Mutating a nanobody against a bacterial carrier domain-containing protein

The target is a carrier domain-containing protein from bacteria, with this sequence: MTTEQAHSPRAISVDEALAWVAEMFEEPRENVQAATPRDEIPAWDSLGQLVLMAQLDERFGIRLTEAELPGLKSVQDILDVLQRHDRLTDGSLRTSA

The starting nanobody, numbered sequentially along its chain, is: QVQLVESGGGLVQAGGSLRLSCAASGFISGIVLTRWYRQAPGKEREWVAAITSRGGITYYADSVKGRFTISRDNAKNTVYLQMNSLKPEDTAVYYCNVLRLDEDDHLQNYWGQGTQVTVSA

Modelled complex:
Amino acid sequence: MTTEQAHSPRAISVDEALAWVAEMFEEPRENVQAATPRDEIPAWDSLGQLVLMAQLDERFGIRLTEAELPGLKSVQDILDVLQRHDRLTDGSLRTSA
Amino acid sequence: QVQLVESGGGLVQAGGSLRLSCAASGFISGIVLTRWYRQAPGKEREWVAAITSRGGITYYADSVKGRFTISRDNAKNTVYLQMNSLKPEDTAVYYCNVLRLDEDDHLQNYWGQGTQVTVSA
Repeated sequence: MTTEQAHSPRAISVDEALAWVAEMFEEPRENVQAATPRDEIPAWDSLGQLVLMAQLDERFGIRLTEAELPGLKSVQDILDVLQRHDRLTDGSLRTSA
Repeated sequence: QVQLVESGGGLVQAGGSLRLSCAASGFISGIVLTRWYRQAPGKEREWVAAITSRGGITYYADSVKGRFTISRDNAKNTVYLQMNSLKPEDTAVYYCNVLRLDEDDHLQNYWGQGTQVTVSA
């Protein structure tokens, strides 16, 4: 049975988030690490940033402000967005409400 | 399995207006972004405009800012491109594109067959 969780938005591990970033920007998984800068990810151009914003909203319920967009310069910045919105399971040690 | 049907293309004189429609059907849950692209004869396909599925946030290529407006009618699952102050250089086949997260959270692209816009001098 495929479990579709009742809770939204979903949380994922750091490794799953890195895989998600790699798929989104059409990069081999091994090319995407937390420290990978945006300028080493060719598909992370202005349209790629729009895709990232749309997926953060649809998948994770995260709406970035215009002020937050200039700060997205590396994969770590994406992970930091997920972490401060409690979307990383291994960035949050709490499993209880 | 998103099906996209574009309509509203045609022949118009420079300075005129057209409204394109992109009606989505099938598995429309999980759509994150709807985009318009265009391809003029002898040129590469280029992005024109986008609207997010949630929040309705809009983005435009510089070449169309102030003249084109993308919008959504949620009740009809339809995205529109209002094109005003048309120029001959806007002549192209216009394509609707939908970006959707499938059940496994993989991104899938869906494209319509396109609608011709011709702007005469």

Every structure and binding verdict here comes from calculation, and none from experiment.

Problem: What does L99F do in the nanobody's CDR3?

Solution: It is predicted to weaken binding. L99 rests against V51 on a target helix, whereas the phenylalanine variant cannot be placed reliably on the target. A rigid ring may be too bulky here. The starting design remains the parent sequence, on which the next step builds.

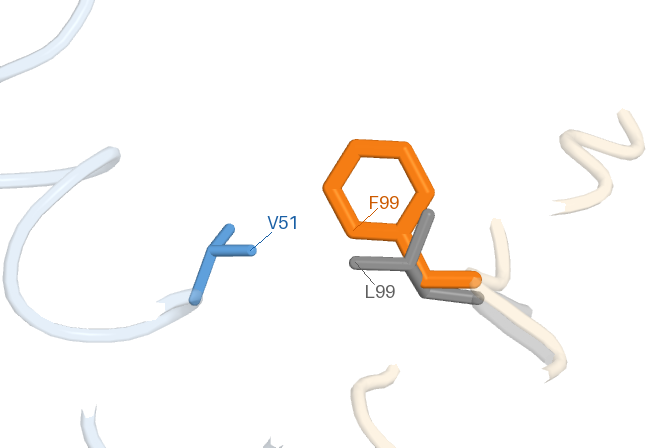
L99F beside target V51, with the old side chain gray, the new one orange and target residues blue. Here and below, any dashes link polar atoms that lie close in one sampled model; some don't hold up in repeat predictions, and the text doesn't count them.

Problem: How does Y59M + L107R, in CDR2 and CDR3, fare?

Solution: The calculation disfavors it. In the parent sequence, Y59 lies against target L50 and M53, and L107 against target M24 and Q55. The variant has no dependable modelled pose, so neither mutation can be singled out, and both are dropped.

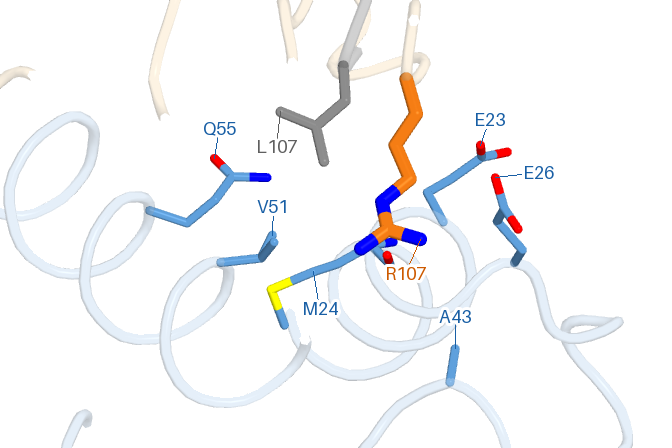
L107R with target E23, M24, V51 and Q55.

Problem: What happens when D105Q removes a charge from CDR3?

Solution: Predicted affinity is about the same. D105 forms salt bridges with target R10 and R59. Glutamine gives these up but still lies against that R59 and hydrogen bonds to it, while nanobody R54 loses its packing on target E58. A neutral polar group seems an adequate substitute, but with no gain, D105 stays.

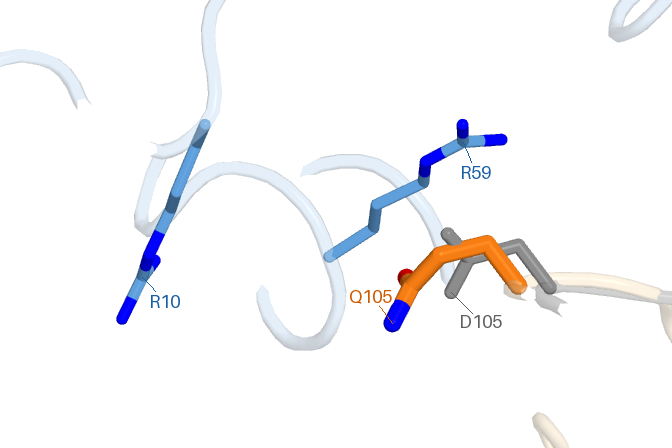
D105Q near target R10 and R59.

Problem: What follows from I31Y + L107Q, in CDR1 and CDR3?

Solution: The pair comes out far ahead in the prediction and becomes the parent sequence. Nanobody residue 31 only grazes target E58, before and after. L107's packing on target M24 and Q55 gives way to a glutamine that lies against target E23, bonds to it through a backbone hydrogen bond, and also hydrogen bonds to Q55. An amide plausibly suits these polar helix residues better than leucine, though the step does not separate the mutations.

Elsewhere, nanobody R35 gains contact with target L47, and L33 leaves target L50. Nanobody R54 trades a hydrogen bond to the backbone of target D57 for a salt bridge with target E58.

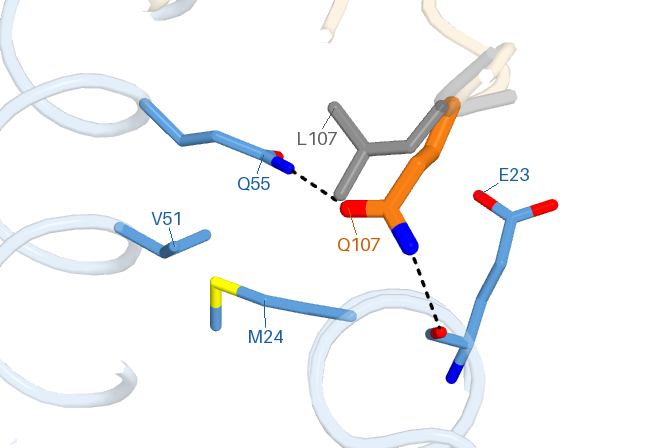
L107Q among target E23, M24, V51 and Q55.

Problem: What is the effect of N109K in CDR3?

Solution: The calculation is essentially indifferent. N109 has no lasting contact with the target, while lysine reaches target E26 to form a salt bridge. An exposed ion pair may barely repay the cost of shedding water, and the mutation is not kept.

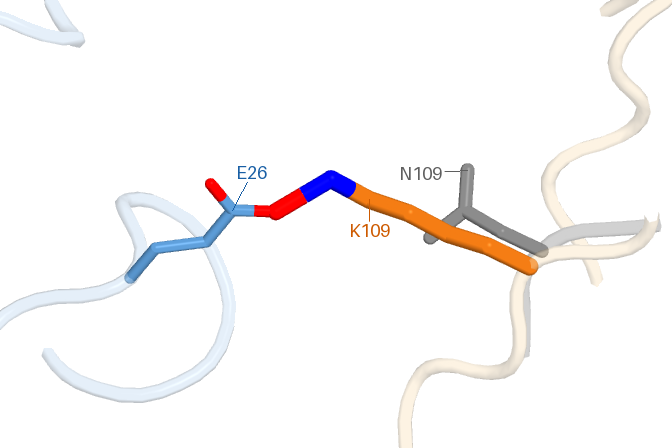
N109K and target E26.

Problem: Where does I57R + D105G, in CDR2 and CDR3, land?

Solution: It falls behind in the prediction and is discarded. Nanobody residue 57 only brushes target M53 as either isoleucine or arginine. Glycine at 105 loses the packing and salt bridge with target R59, and Q107 loses its backbone hydrogen bond to target E23. Since glutamine is tolerated at 105, having no side chain or a looser loop may be the trouble, but I57R could also contribute.

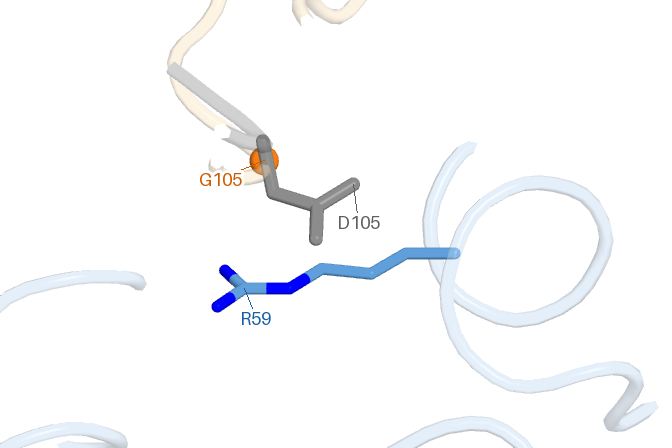
D105G beside target R59.

Problem: What does H106S do in CDR3?

Solution: It is expected to hurt. Histidine both lies against target E23 and hydrogen bonds to it, while serine hardly reaches it. Being polar is apparently not enough without the length to meet this glutamate, so H106 stays.

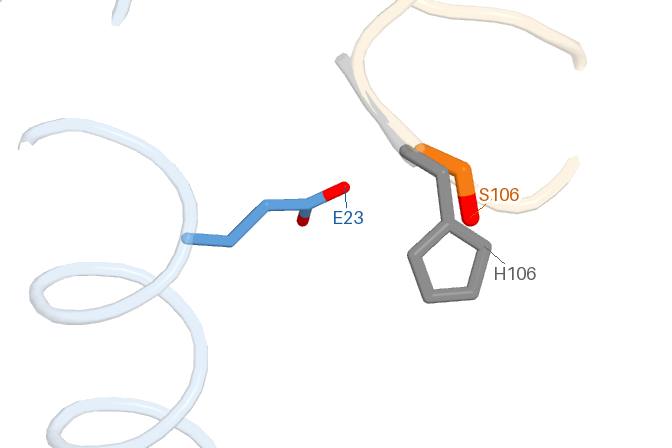
H106S next to target E23.

Problem: What comes of adding a methyl group with V32I in CDR1?

Solution: Predicted affinity is lower. Both side chains sit against target A54, Q55 and E58, but nanobody T52 loses contact with target L50, and Q107 loses its backbone hydrogen bond to target E23. The extra bulk may nudge the nanobody off an already snug fit. Valine is retained.

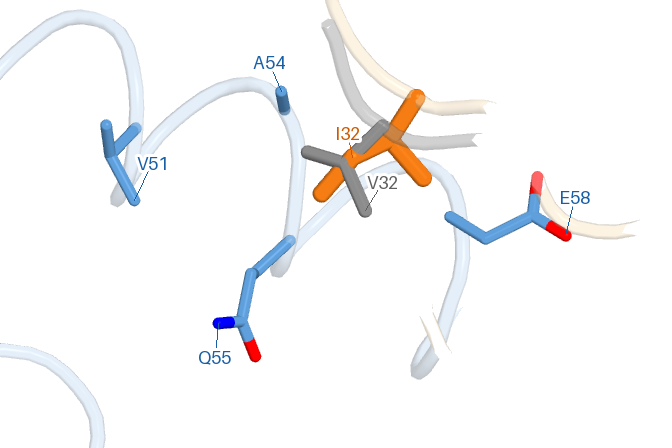
V32I with target V51, A54, Q55 and E58.

Problem: How does Y31V + Q107E compare with the parent sequence?

Solution: It is disfavored by the calculation and set aside. Valine, like tyrosine, scarcely meets target E58. Glutamate at 107 keeps the hydrogen bonds to target E23 and Q55 but no longer packs against E23, while nanobody L33 regains target L50. A negative charge beside E23 may be unwelcome, though losing the tyrosine could matter as well.

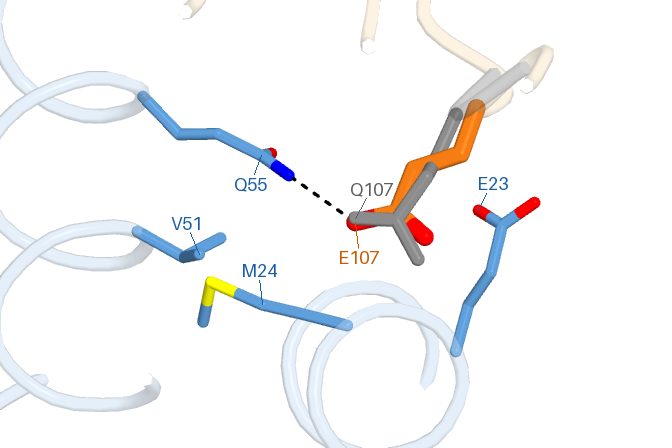
Q107E among target E23, M24, V51 and Q55.

Problem: What if R35D reverses a charge in CDR1?

Solution: Binding is predicted to weaken, so R35 stays. Arginine lies against target L47, which the short aspartate hardly reaches. Nanobody L33 gains contact with target L50 and Y59 gains a hydrogen bond to target S46, without making up the difference. Arginine's long, flexible stem probably suits the leucine better than a carboxylate does.

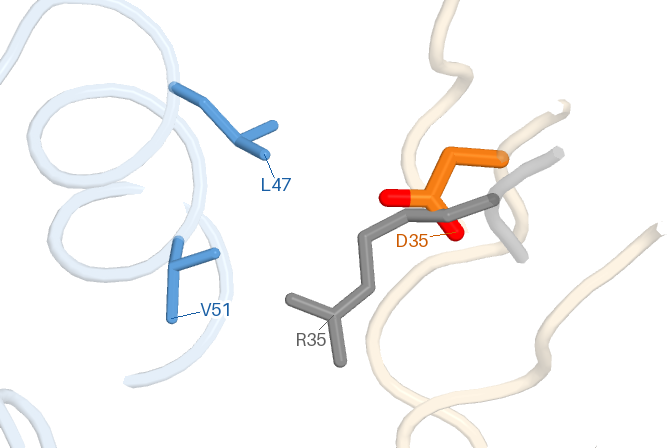
R35D near target L47 and V51.

Problem: And what about R35Y at the same position?

Solution: Predicted affinity is far lower, and the mutation is rejected. Tyrosine still rests on target L47, and nanobody L33 picks up target A54, but Q107 loses its backbone hydrogen bond to target E23. Touching L47 is evidently not sufficient. Arginine's flexibility or charge may matter, though the contacts do not account for so large a drop.

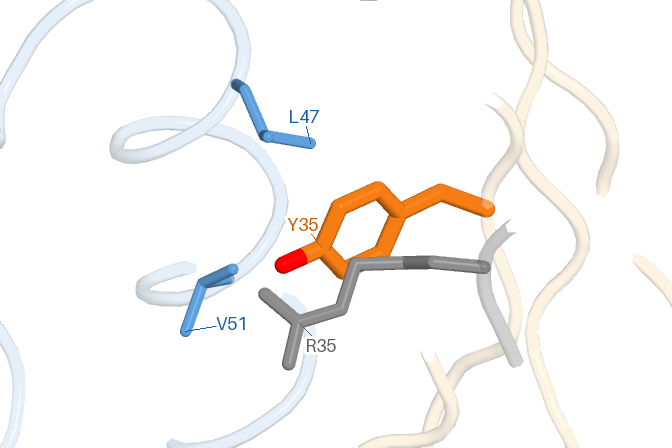
R35Y near target L47 and V51.

Problem: What does G30W + R35E do in CDR1?

Solution: The calculation strongly disfavors it. In the parent sequence, G30 just skims target E58 and R35 contacts target L47, but the variant finds no trustworthy pose. The result fits the earlier replacements of R35, although the bulky tryptophan may share the blame. Neither mutation is kept.

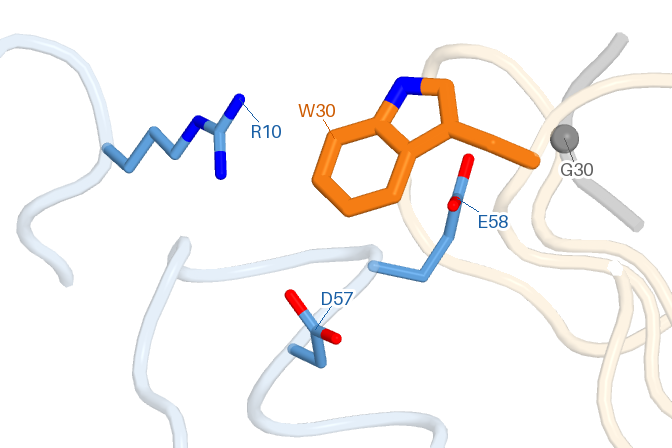
G30W, laid onto the earlier design's pose, with target R10, D57 and E58.

Problem: How does Y31R in CDR1 fare on its own?

Solution: It comes out far behind in the prediction, with no reliable placement on the target. Y31 has only a glancing contact with target E58, so direct contacts do not explain this. The tyrosine may support the shape of CDR1, and it stays.

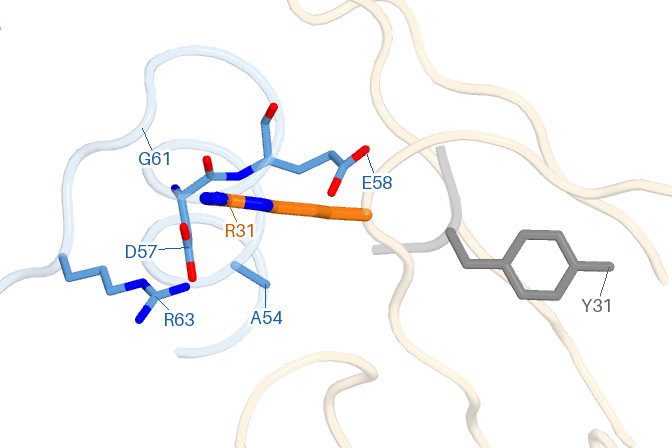
Y31R, laid onto the earlier design's pose, with target A54, D57, E58 and R63.

Problem: What happens with G30R, one position earlier?

Solution: It is predicted to strengthen binding and joins the parent sequence. Glycine hardly meets target E58, whereas arginine lies against it. Nanobody R54 gives up its packing and salt bridge with that glutamate, and nanobody I57 settles against target M53. A long, positive side chain seems well placed here to cover the acidic part of the helix.

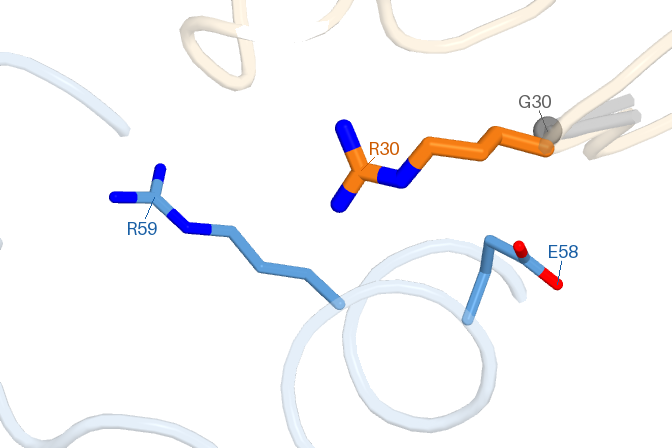
G30R beside target E58 and R59.

Problem: What does L99Y do in CDR3?

Solution: It is expected to hurt and is not adopted. L99 now only brushes target Q55. Tyrosine presses against target V51 and Q55 and hydrogen bonds to the latter, but Q107 loses its hydrogen bonds to target E23 and Q55. The ring appears to gain its contacts at a neighbour's expense, consistent with the phenylalanine result.

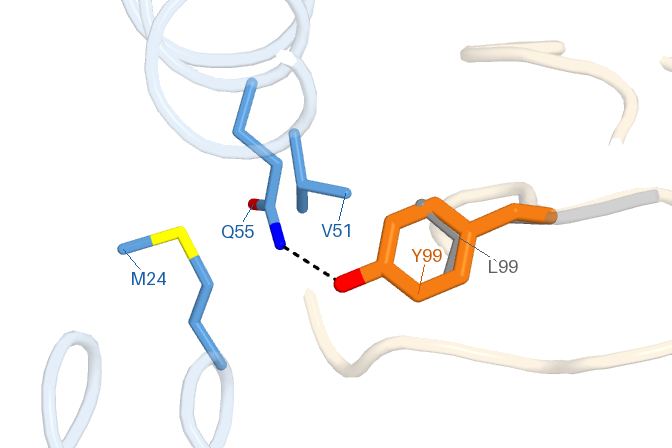
L99Y with target M24, V51 and Q55.

Problem: What is the outcome of Y59L in CDR2?

Solution: It is favored by the calculation and is kept. Y59 at this point rests on target S46, while leucine reaches both S46 and the neighbouring L47. Nanobody R54 also gains contact with target R63, and L101 with target Q55. A compact, branched hydrocarbon probably fits this partly hydrophobic stretch of helix better. The earlier methionine came with L107R, so it says little about this position alone.

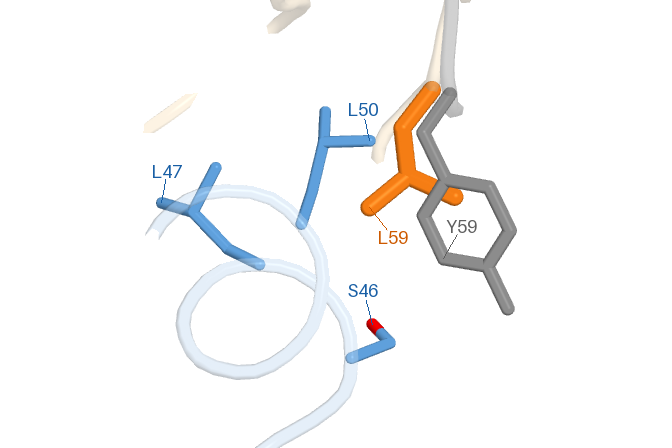
Y59L against target S46, L47 and L50.

The best design overall carries G30R + I31Y + Y59L + L107Q. It comes out far ahead of the start in the prediction, with a confidently modelled interface, and its sequence is: QVQLVESGGGLVQAGGSLRLSCAASGFISRYVLTRWYRQAPGKEREWVAAITSRGGITLYADSVKGRFTISRDNAKNTVYLQMNSLKPEDTAVYYCNVLRLDEDDHQQNYWGQGTQVTVSA

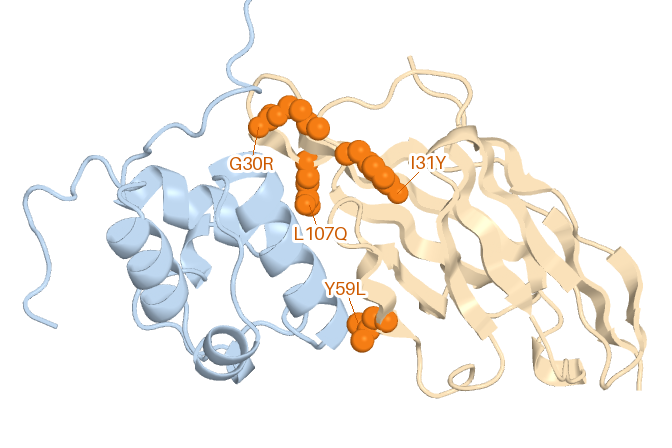
The final complex, with the target pale blue, the nanobody pale orange and the side chains that differ from the start as orange spheres.

For this target, the predictions favor close, uncrowded packing on the helical surface from L47 to A54. Nanobody R35, W47 and L59 meet target L47, T52 and I57 meet target L50, L33 meets target V51, and V32 sits on target A54. Among the residues tried, the calculation prefers valine at 32, arginine at 35 and leucine at 59 and 99.

Around that surface, the predictions favor polar side chains long enough to reach their partners. Nanobody H106 and Q107 hydrogen bond to target E23, with Q107 also holding target Q55. In the final model, nanobody R30 and R54 form salt bridges with target E58 and D57, respectively, although R54 also lies near the like charge of target R63. Nanobody L101 and D105 cover target R59, and glutamine serves about as well at 105. Tyrosine is preferred at 31 despite its slight contact.

The predictions argue against aromatic rings at nanobody 99, extra bulk at 32, aspartate or tyrosine at 35, arginine at 31 and serine at 106. Glycine at 105 and a charge at 107 are also suspect, though each is tested only alongside another mutation. A new contact alone does not ensure higher predicted affinity, and several disfavored variants disturb the backbone hydrogen bond between nanobody Q107 and target E23, which makes it worth protecting.